User: The target is the bacterial alkyl hydroperoxide reductase AhpD: MAGVKLYNKSGDEKAVRIQQGIEKKFGFVPEVFQAMGRNGEFLERVLGIAEVAGKGLDPKTKELIIIAVSAVNGCEYCLDAHRSAALAAGVTDEEITAALEVAASISLFNNFNKAISLKSDLKSK

The starting design is a 63-residue minibinder: RGFFDFRSDEELERTARRMVAALAERFSPREQLRLAAHVYFANGGAASPDGDKFVAAVRRLVQ

Structure prediction before any mutation:
């Protein structure tokens, strides 16, 4: 169960309508969209962003990006979901591991560069 | 081509089978459907003509 309040029959008519459409399609409403159920304008736009995000990327590339970002942000739910999507799209487990290696490598440089104030290389005298 | 832009019903079915098979390694049928729903929305399934077909295939397979 999510660690926040879930809204299933809120006073927000747009949120309820969206949730009813999801329930008709899946037989349930994912808890993430219940947590958003107090604000139908927000819920609608979140779904709209997901519909257009990454347009032009092939599915394998998009899933590897999602996996790398999810790993760095620490979302296990997202990693579990998107490993399945990646494999379904023809990504191999070896490619998933390679993407995680890249994520770890760049995170090292991100943290180290920040720690040493590397931006000084770009400053004019 | 987006995740839900299948070239055929065979490709759609194969993709659904691969996804469910991967999920079934660690998750119950109920959990599989929830994780699949997450994938569906994250990949814009609601905007795809084949998205509903994919959901139907997944629901059949997780039973």

Where does it sit?

Advisor: Binder helix 1 lies along the target helix running through D80, S84 and A88. Helix 2 spans target Y77, A81 and H82 and a hydrophobic patch around F26, while helix 3 meets target K25 and F26. All structures and outcomes here are computed predictions, with no experimental measurement behind them.

User: In the binder, E13 has no steady contact, F27 touches target D80, and R34 touches target F28. Could E13Q+F27H+R34E weaken the interaction?

Advisor: Yes, it is predicted to weaken it. H27 hydrogen-bonds to target D80, and E34 keeps F28 while adding a backbone hydrogen bond to Y77, so the contacts don't explain the decline. The starting design remains the parent, the best so far, on which the next trial builds.

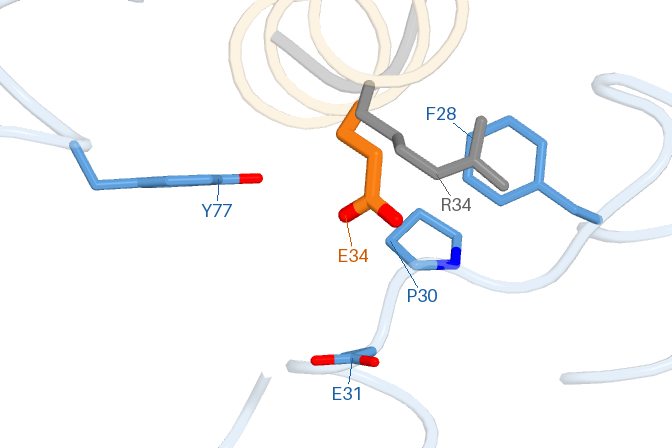
R34E near target F28, P30, E31 and Y77, with the old side chain gray, the new one orange and target residues blue. Each close-up shows one of several predicted models, with close polar atoms joined by dashes; the discussion ignores those that don't recur across predictions.

User: Binder L35 rests on target Y77, D80 and A81, and N43 hydrogen-bonds to target K62 and E63. Is the effect of L35F+N43T on affinity positive, negative, or null?

Advisor: Strongly negative, in the prediction. F35 keeps the same neighbours, but T43 loses both hydrogen bonds. Threonine may be too short to reach, though the bulkier F35 could also contribute.

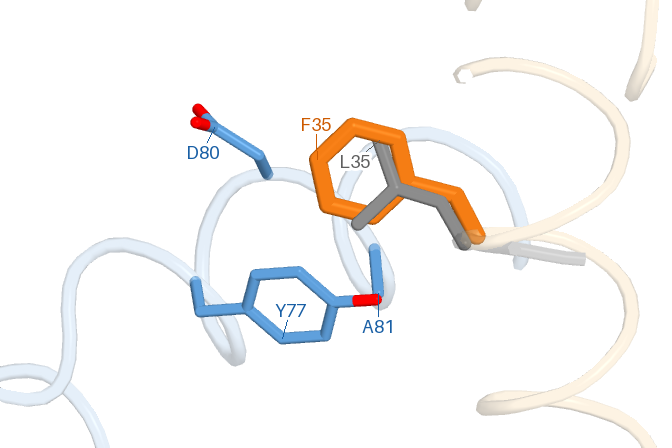
L35F beside target Y77, D80 and A81.

User: Binder M19 touches target S84 and A88, D52 pairs with target K25, and R59 bonds to that lysine's backbone and touches F26. How would M19V+D52E+R59Y change the interaction?

Advisor: It is expected to weaken it greatly. No reliable binding arrangement emerges, so the cause can't be traced.

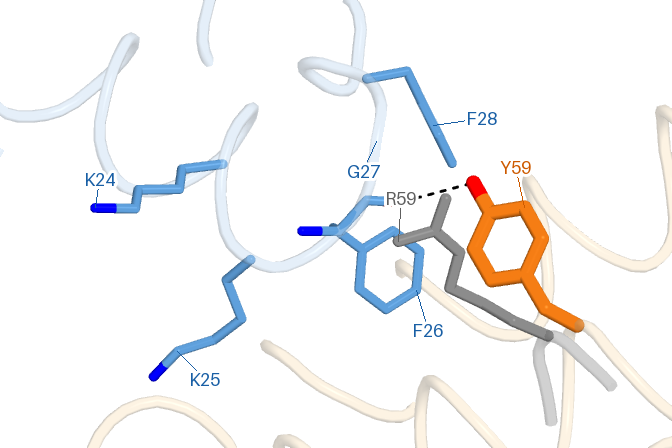
R59Y with target K24 through F28.

User: Binder Y40 lies against target K25 and F26, near R59's contacts, and A42 makes a backbone hydrogen bond to target K62. Could Y40T+A42K+R59K weaken binding?

Advisor: Yes, predicted binding falls sharply. T40 and K59 keep target F26 but lose K25, and K42 only grazes the target. A looser hold around K25 may be part of the cost.

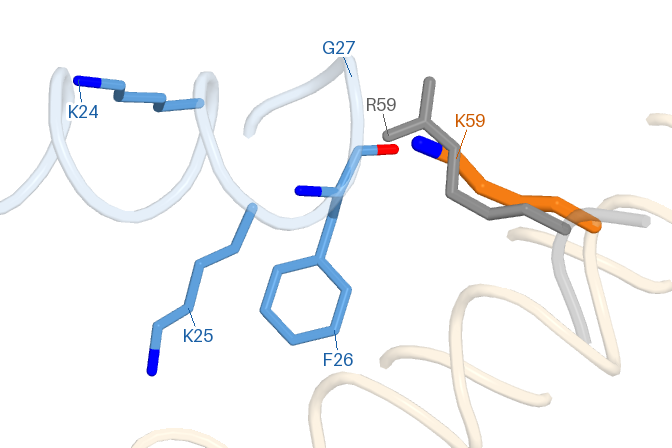
R59K with target K24 through G27.

User: Binder A22 touches target S84 and L87. In a binder loop, A46 skims target E51 and A47 rests on it. Is the effect of A22V+A46D+A47S positive, negative, or null?

Advisor: Positive for predicted affinity, so this becomes the parent. V22 and S47 keep those contacts, and D46 forms a salt bridge with target K25, despite the nearby negative E51. Binder E25 loses its bridge to target R83. The new charge pair and valine's fuller packing plausibly help, but their shares can't be separated.

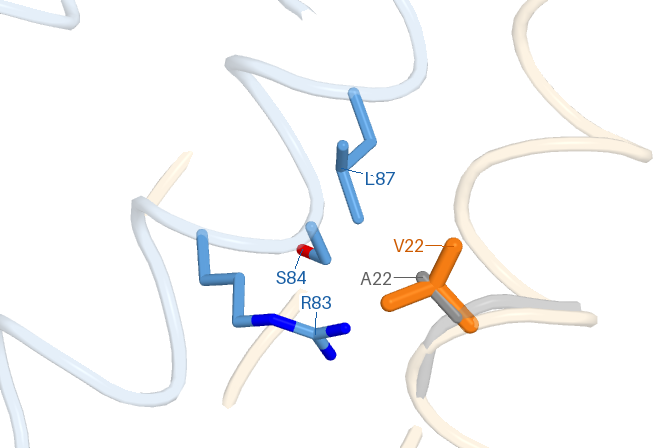
A22V beside target R83, S84 and L87.

User: Binder A42 now grazes target A50, K62 and H82, G44 grazes A50 and E51, and R59 bonds to the target backbone at K25 and F26. How would A42L+G44K+R59I change the interaction?

Advisor: It would weaken it greatly, as modelled. L42 gains contacts with target K62 and H82, and K44 skims E51. However, I59 cannot make arginine's hydrogen bonds, and binder D46 loses its salt bridge, which may outweigh the gains.

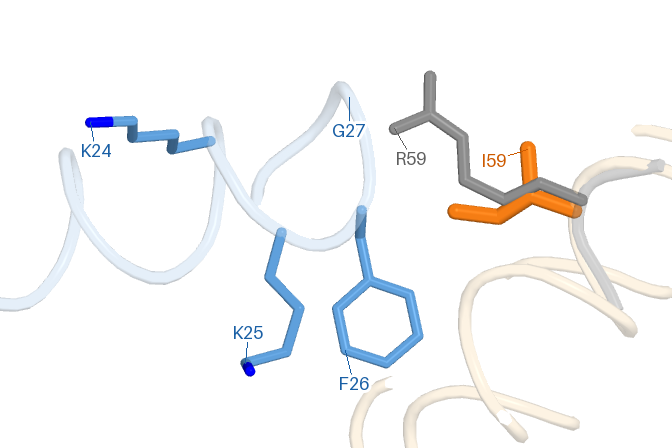
R59I with target K24 through G27.

User: Binder R26 forms a salt bridge with target D80, and R34 leans on target F28. Could R26M+R34E weaken binding?

Advisor: Yes, a large loss is predicted, with no dependable placement of the binder. Removing the positive partner of D80 is one possible cause.

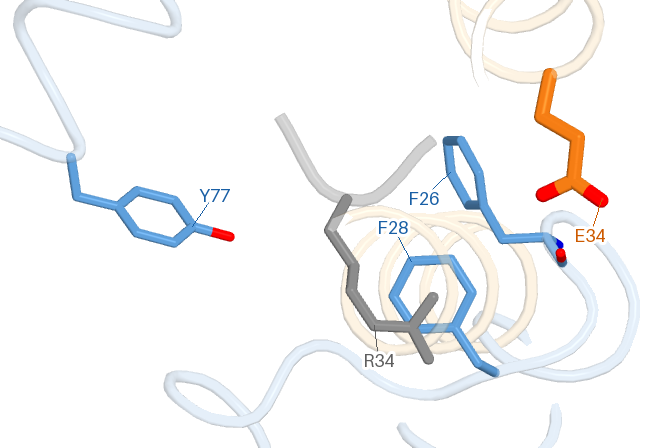
R34E laid onto the earlier design's pose, with target F26, F28 and Y77.

User: Binder R18 touches target L87 and A88, L33 touches F28, and L35 touches Y77, D80 and A81. Is the effect of R18F+L33Y+L35W positive, negative, or null?

Advisor: Strongly negative by prediction. The binder's position becomes uncertain, so crowding by the new rings is only a guess.

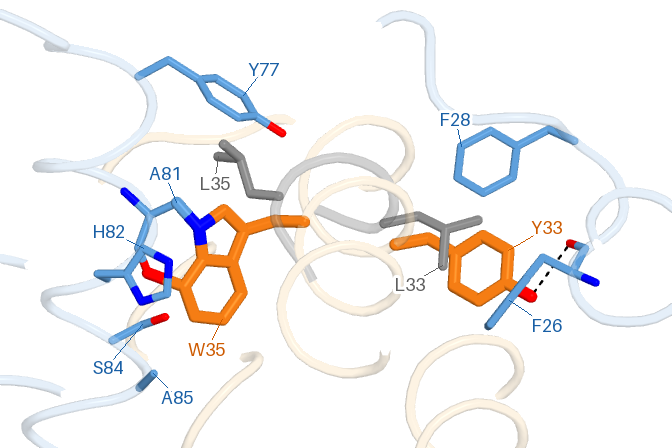
L35W and L33Y near target F26, F28, Y77 and A81.

User: Binder F3 contacts target P59, A85 and A89, R34 contacts F28, and R59 holds the K25 and F26 backbone. How would F3L+R34L+R59W change the interaction?

Advisor: It is predicted to weaken it considerably. L3 keeps only target P59, while L34 adds P30 and a backbone bond to Y77. W59 lies on target F26 and F28 without the hydrogen bonds. The added packing apparently doesn't repay these losses.

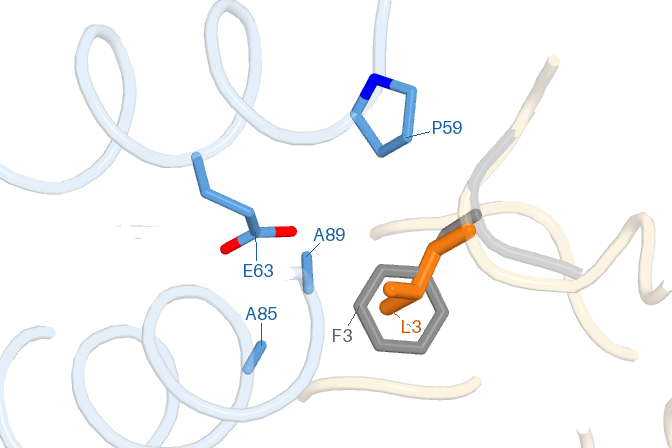
F3L among target P59, E63, A85 and A89.

User: Binder H38 nestles against target Y77, A81 and H82, hydrogen-bonding to the last, and R34 touches target F28. Could R34L+H38S weaken binding?

Advisor: Yes, computed binding is much weaker. L34 again broadens its contacts, but S38 reaches only target Y77. Serine probably leaves empty the space the histidine ring fills.

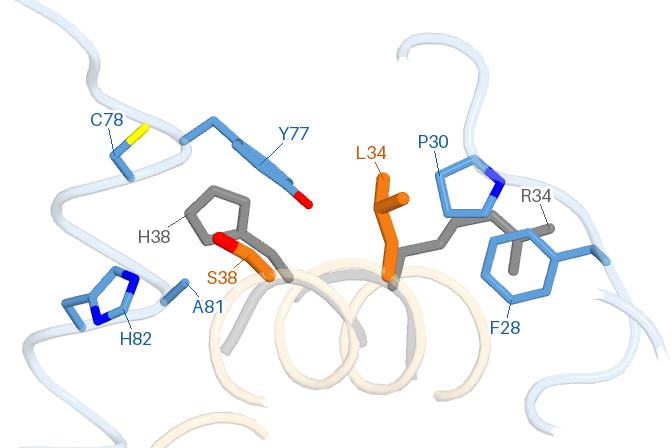
H38S and R34L with target F28, P30, Y77, C78, A81 and H82.

User: Binder A37 touches target F26, and F41 sits among target I22, F26, F33 and L47. Is the effect of A37I+F41M positive, negative, or null?

Advisor: Negative, with a large predicted loss. M41 keeps the same neighbours and I37 adds target F28 and P30, so the contacts offer little explanation. Flexible methionine may fit this aromatic pocket less well, or isoleucine may crowd its edge.

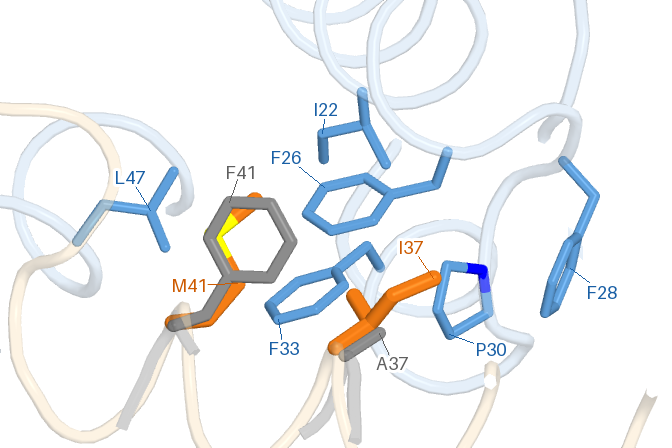
F41M and A37I with target I22, F26, F28, P30, F33 and L47.

User: Binder M19 now touches only target S84, and A42 brushes target A50, K62 and H82. How would M19I+A42S change the interaction?

Advisor: It is predicted to strengthen it, and both substitutions join the parent. I19 reaches target S84 and A88. S42 hydrogen-bonds to target H82 in place of binder H38, which gains target C78. A small hydroxyl may suit this polar spot, and branched isoleucine may fit the shallow helix surface, but neither is tried alone.

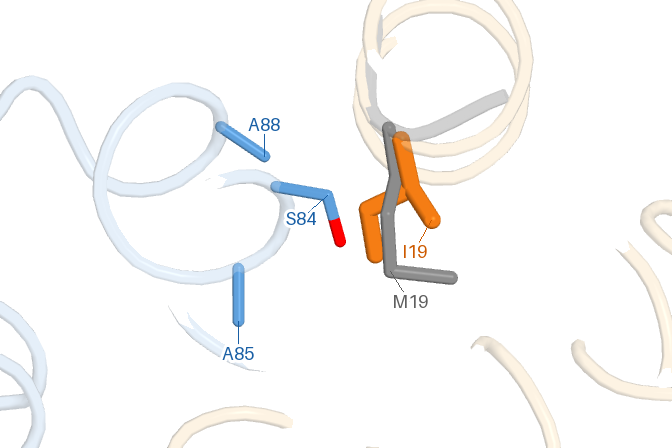
M19I beside target S84, A85 and A88.

User: Binder L23 rests on target S84, and R34 on target F28. Could L23W+R34Q weaken binding?

Advisor: Yes, severely in the prediction, which yields no trustworthy complex. Tryptophan may be too large there, but no contacts are available to check that.

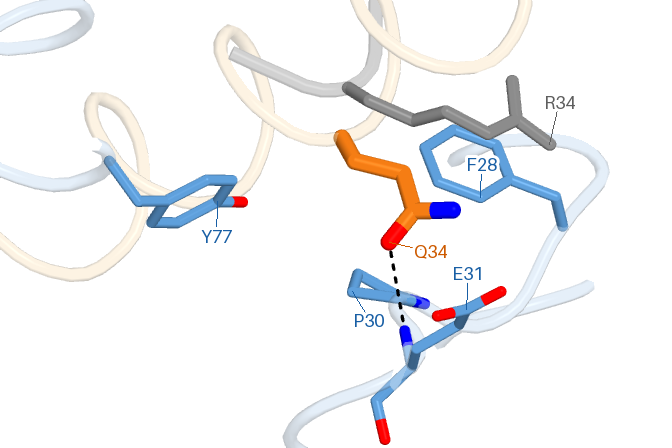
R34Q near target F28, P30, E31 and Y77.

User: Binder R26, F27 and L35 all meet target D80, R26 through a salt bridge. Is the effect of R26E+F27L+L35K positive, negative, or null?

Advisor: Strongly negative, as computed. E26 loses steady contact and L27 hardly reaches D80, although K35 makes a new bridge to it. That bridge may not repay the lost one plus the cost of putting a charge in a packed position.

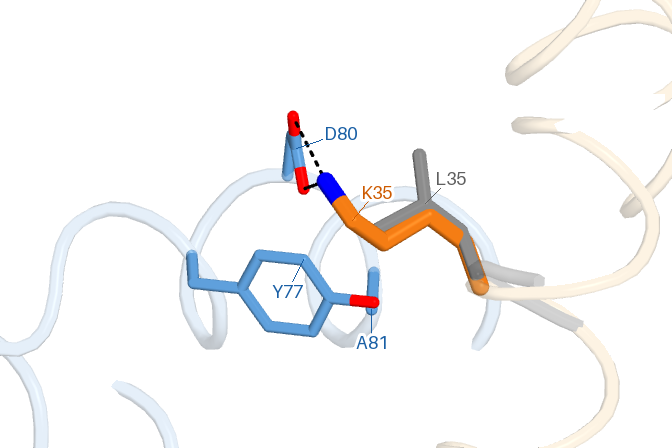
L35K beside target Y77, D80 and A81.

User: Binder L23 touches target S84, and Y40 covers target K25 and F26. How would L23V+Y40W change the interaction?

Advisor: Much weaker binding is expected. The binder has no well-defined placement, leaving it unclear whether the smaller valine or the larger tryptophan matters more.

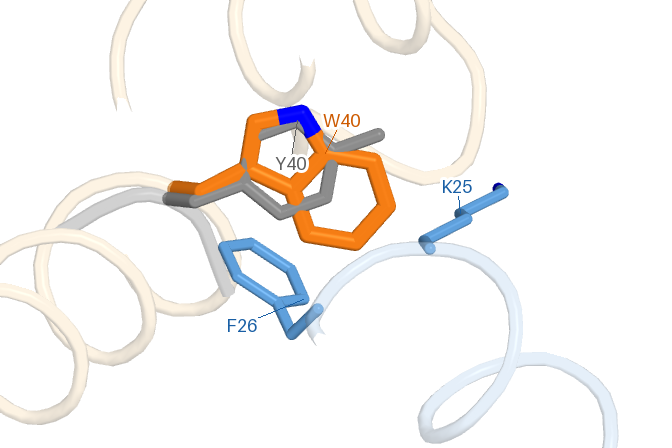
Y40W with target K25 and F26.

User: Binder F3 now touches target E63 and A85, while V55 rests on target K25 and F26 and R59 bonds to their backbone. Could F3Y+V55I+R59E weaken binding?

Advisor: Yes, it is predicted to weaken it. Y3 adds a hydrogen bond to the target's A85 backbone and I55 keeps its contacts, but E59 nearly disengages, and binder N43 loses its bond to target K62. Glutamate cannot donate hydrogen bonds to backbone carbonyls, which probably contributes.

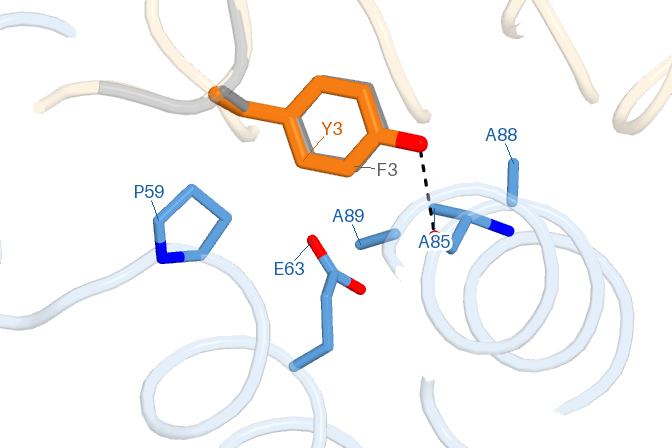
F3Y among target P59, E63, A85, A88 and A89.

User: Binder F3 meets target E63 and A85, R18 meets L87 and A88, and L23 meets S84. Is the effect of F3W+R18V+L23Y positive, negative, or null?

Advisor: Negative, by a wide predicted margin. W3 bonds to the target's A85 backbone, Y23 bonds to target A81 and S84, and V18 keeps its neighbours. Yet binder I19, H38 and R59 each lose contact in part, suggesting that the larger rings disturb the fit elsewhere.

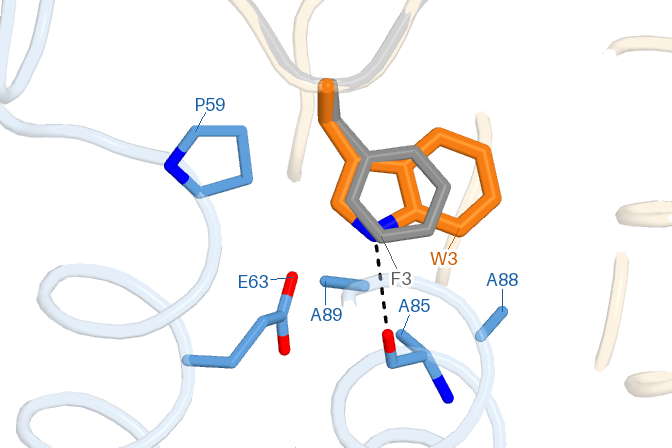
F3W among target P59, E63, A85, A88 and A89.

User: Binder I19 touches target S84 and A88, D46 pairs with target K25, and K53 has no lasting contact. How would I19L+D46P+K53R change the interaction?

Advisor: It would weaken it sharply, as modelled. L19 adds target A85, R53 stays uninvolved, and P46 rests on target E51. Losing the K25 salt bridge, along with binder N43's bond to target K62, is a plausible cause.

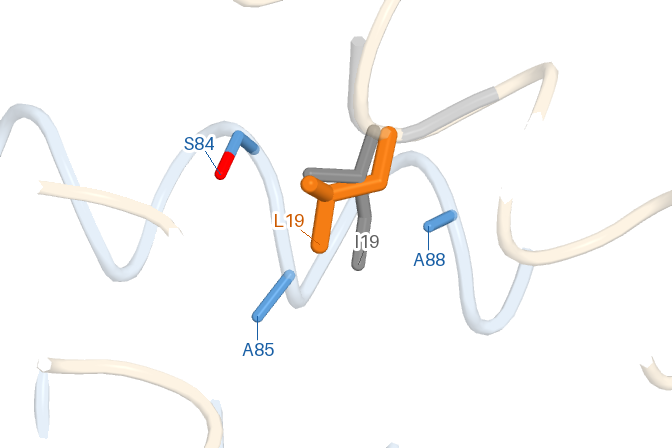
I19L beside target S84, A85 and A88.

User: Binder R7 has no steady contact, I19 touches target S84 and A88, and V55 touches target K25 and F26. Could R7E+I19M+V55A weaken binding?

Advisor: Yes, weaker binding is predicted. E7 stays uninvolved, and M19 and A55 keep the same partners. Alanine may cover F26 less fully, but the contacts don't settle the cause.

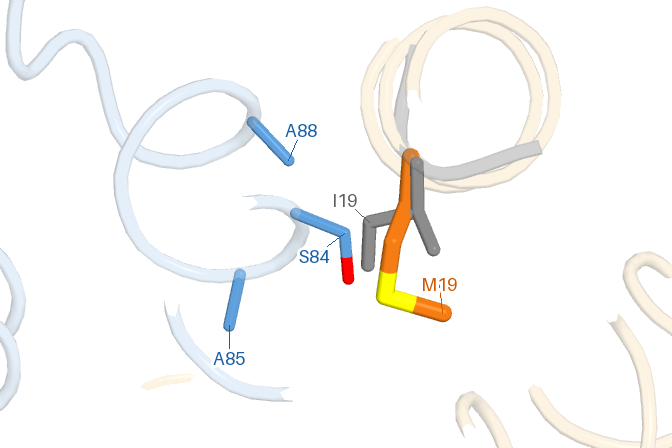
I19M beside target S84, A85 and A88.

User: Which design is best overall?

Advisor: The predictions favor the one carrying M19I+A22V+A42S+A46D+A47S: RGFFDFRSDEELERTARRIVAVLAERFSPREQLRLAAHVYFSNGGDSSPDGDKFVAAVRRLVQ

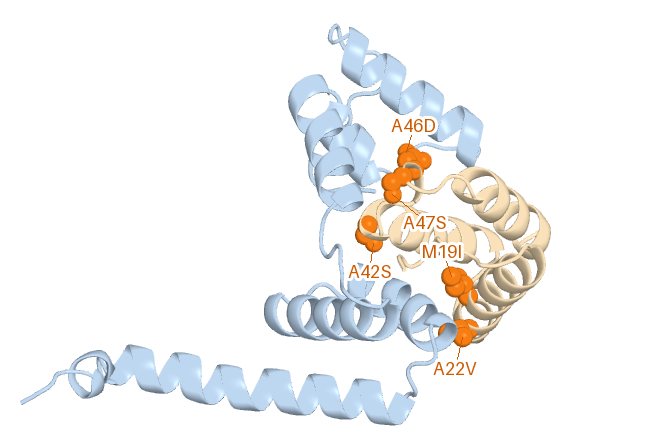
The final complex, with the target pale blue, the binder pale orange and side chains that differ from the start as orange spheres.

User: What does this target want from a binder?

Advisor: The predictions favor a closely fitted core on binder helix 2: aromatic F41 in the pocket around target F26, Y40 over K25 and F26, and leucine at 35 and histidine at 38 against Y77 and A81. On helix 1, they favor moderate aliphatic side chains, I19, V22 and L23, along the surface around target S84, with binder F3 nearby on A85.

Around that core, they favor matched polar partners: binder R26 for target D80, acidic D46 and D52 for target K25, small S42 for target H82, N43 for target K62 and E63, and R59 for the target backbone at K25 and F26.

They disfavor designs that put large rings at binder 23 or 35, shrink 38 or 40, or remove those polar partners, even when new contacts appear. Because the substitutions come in groups, each preference for a single position remains an inference.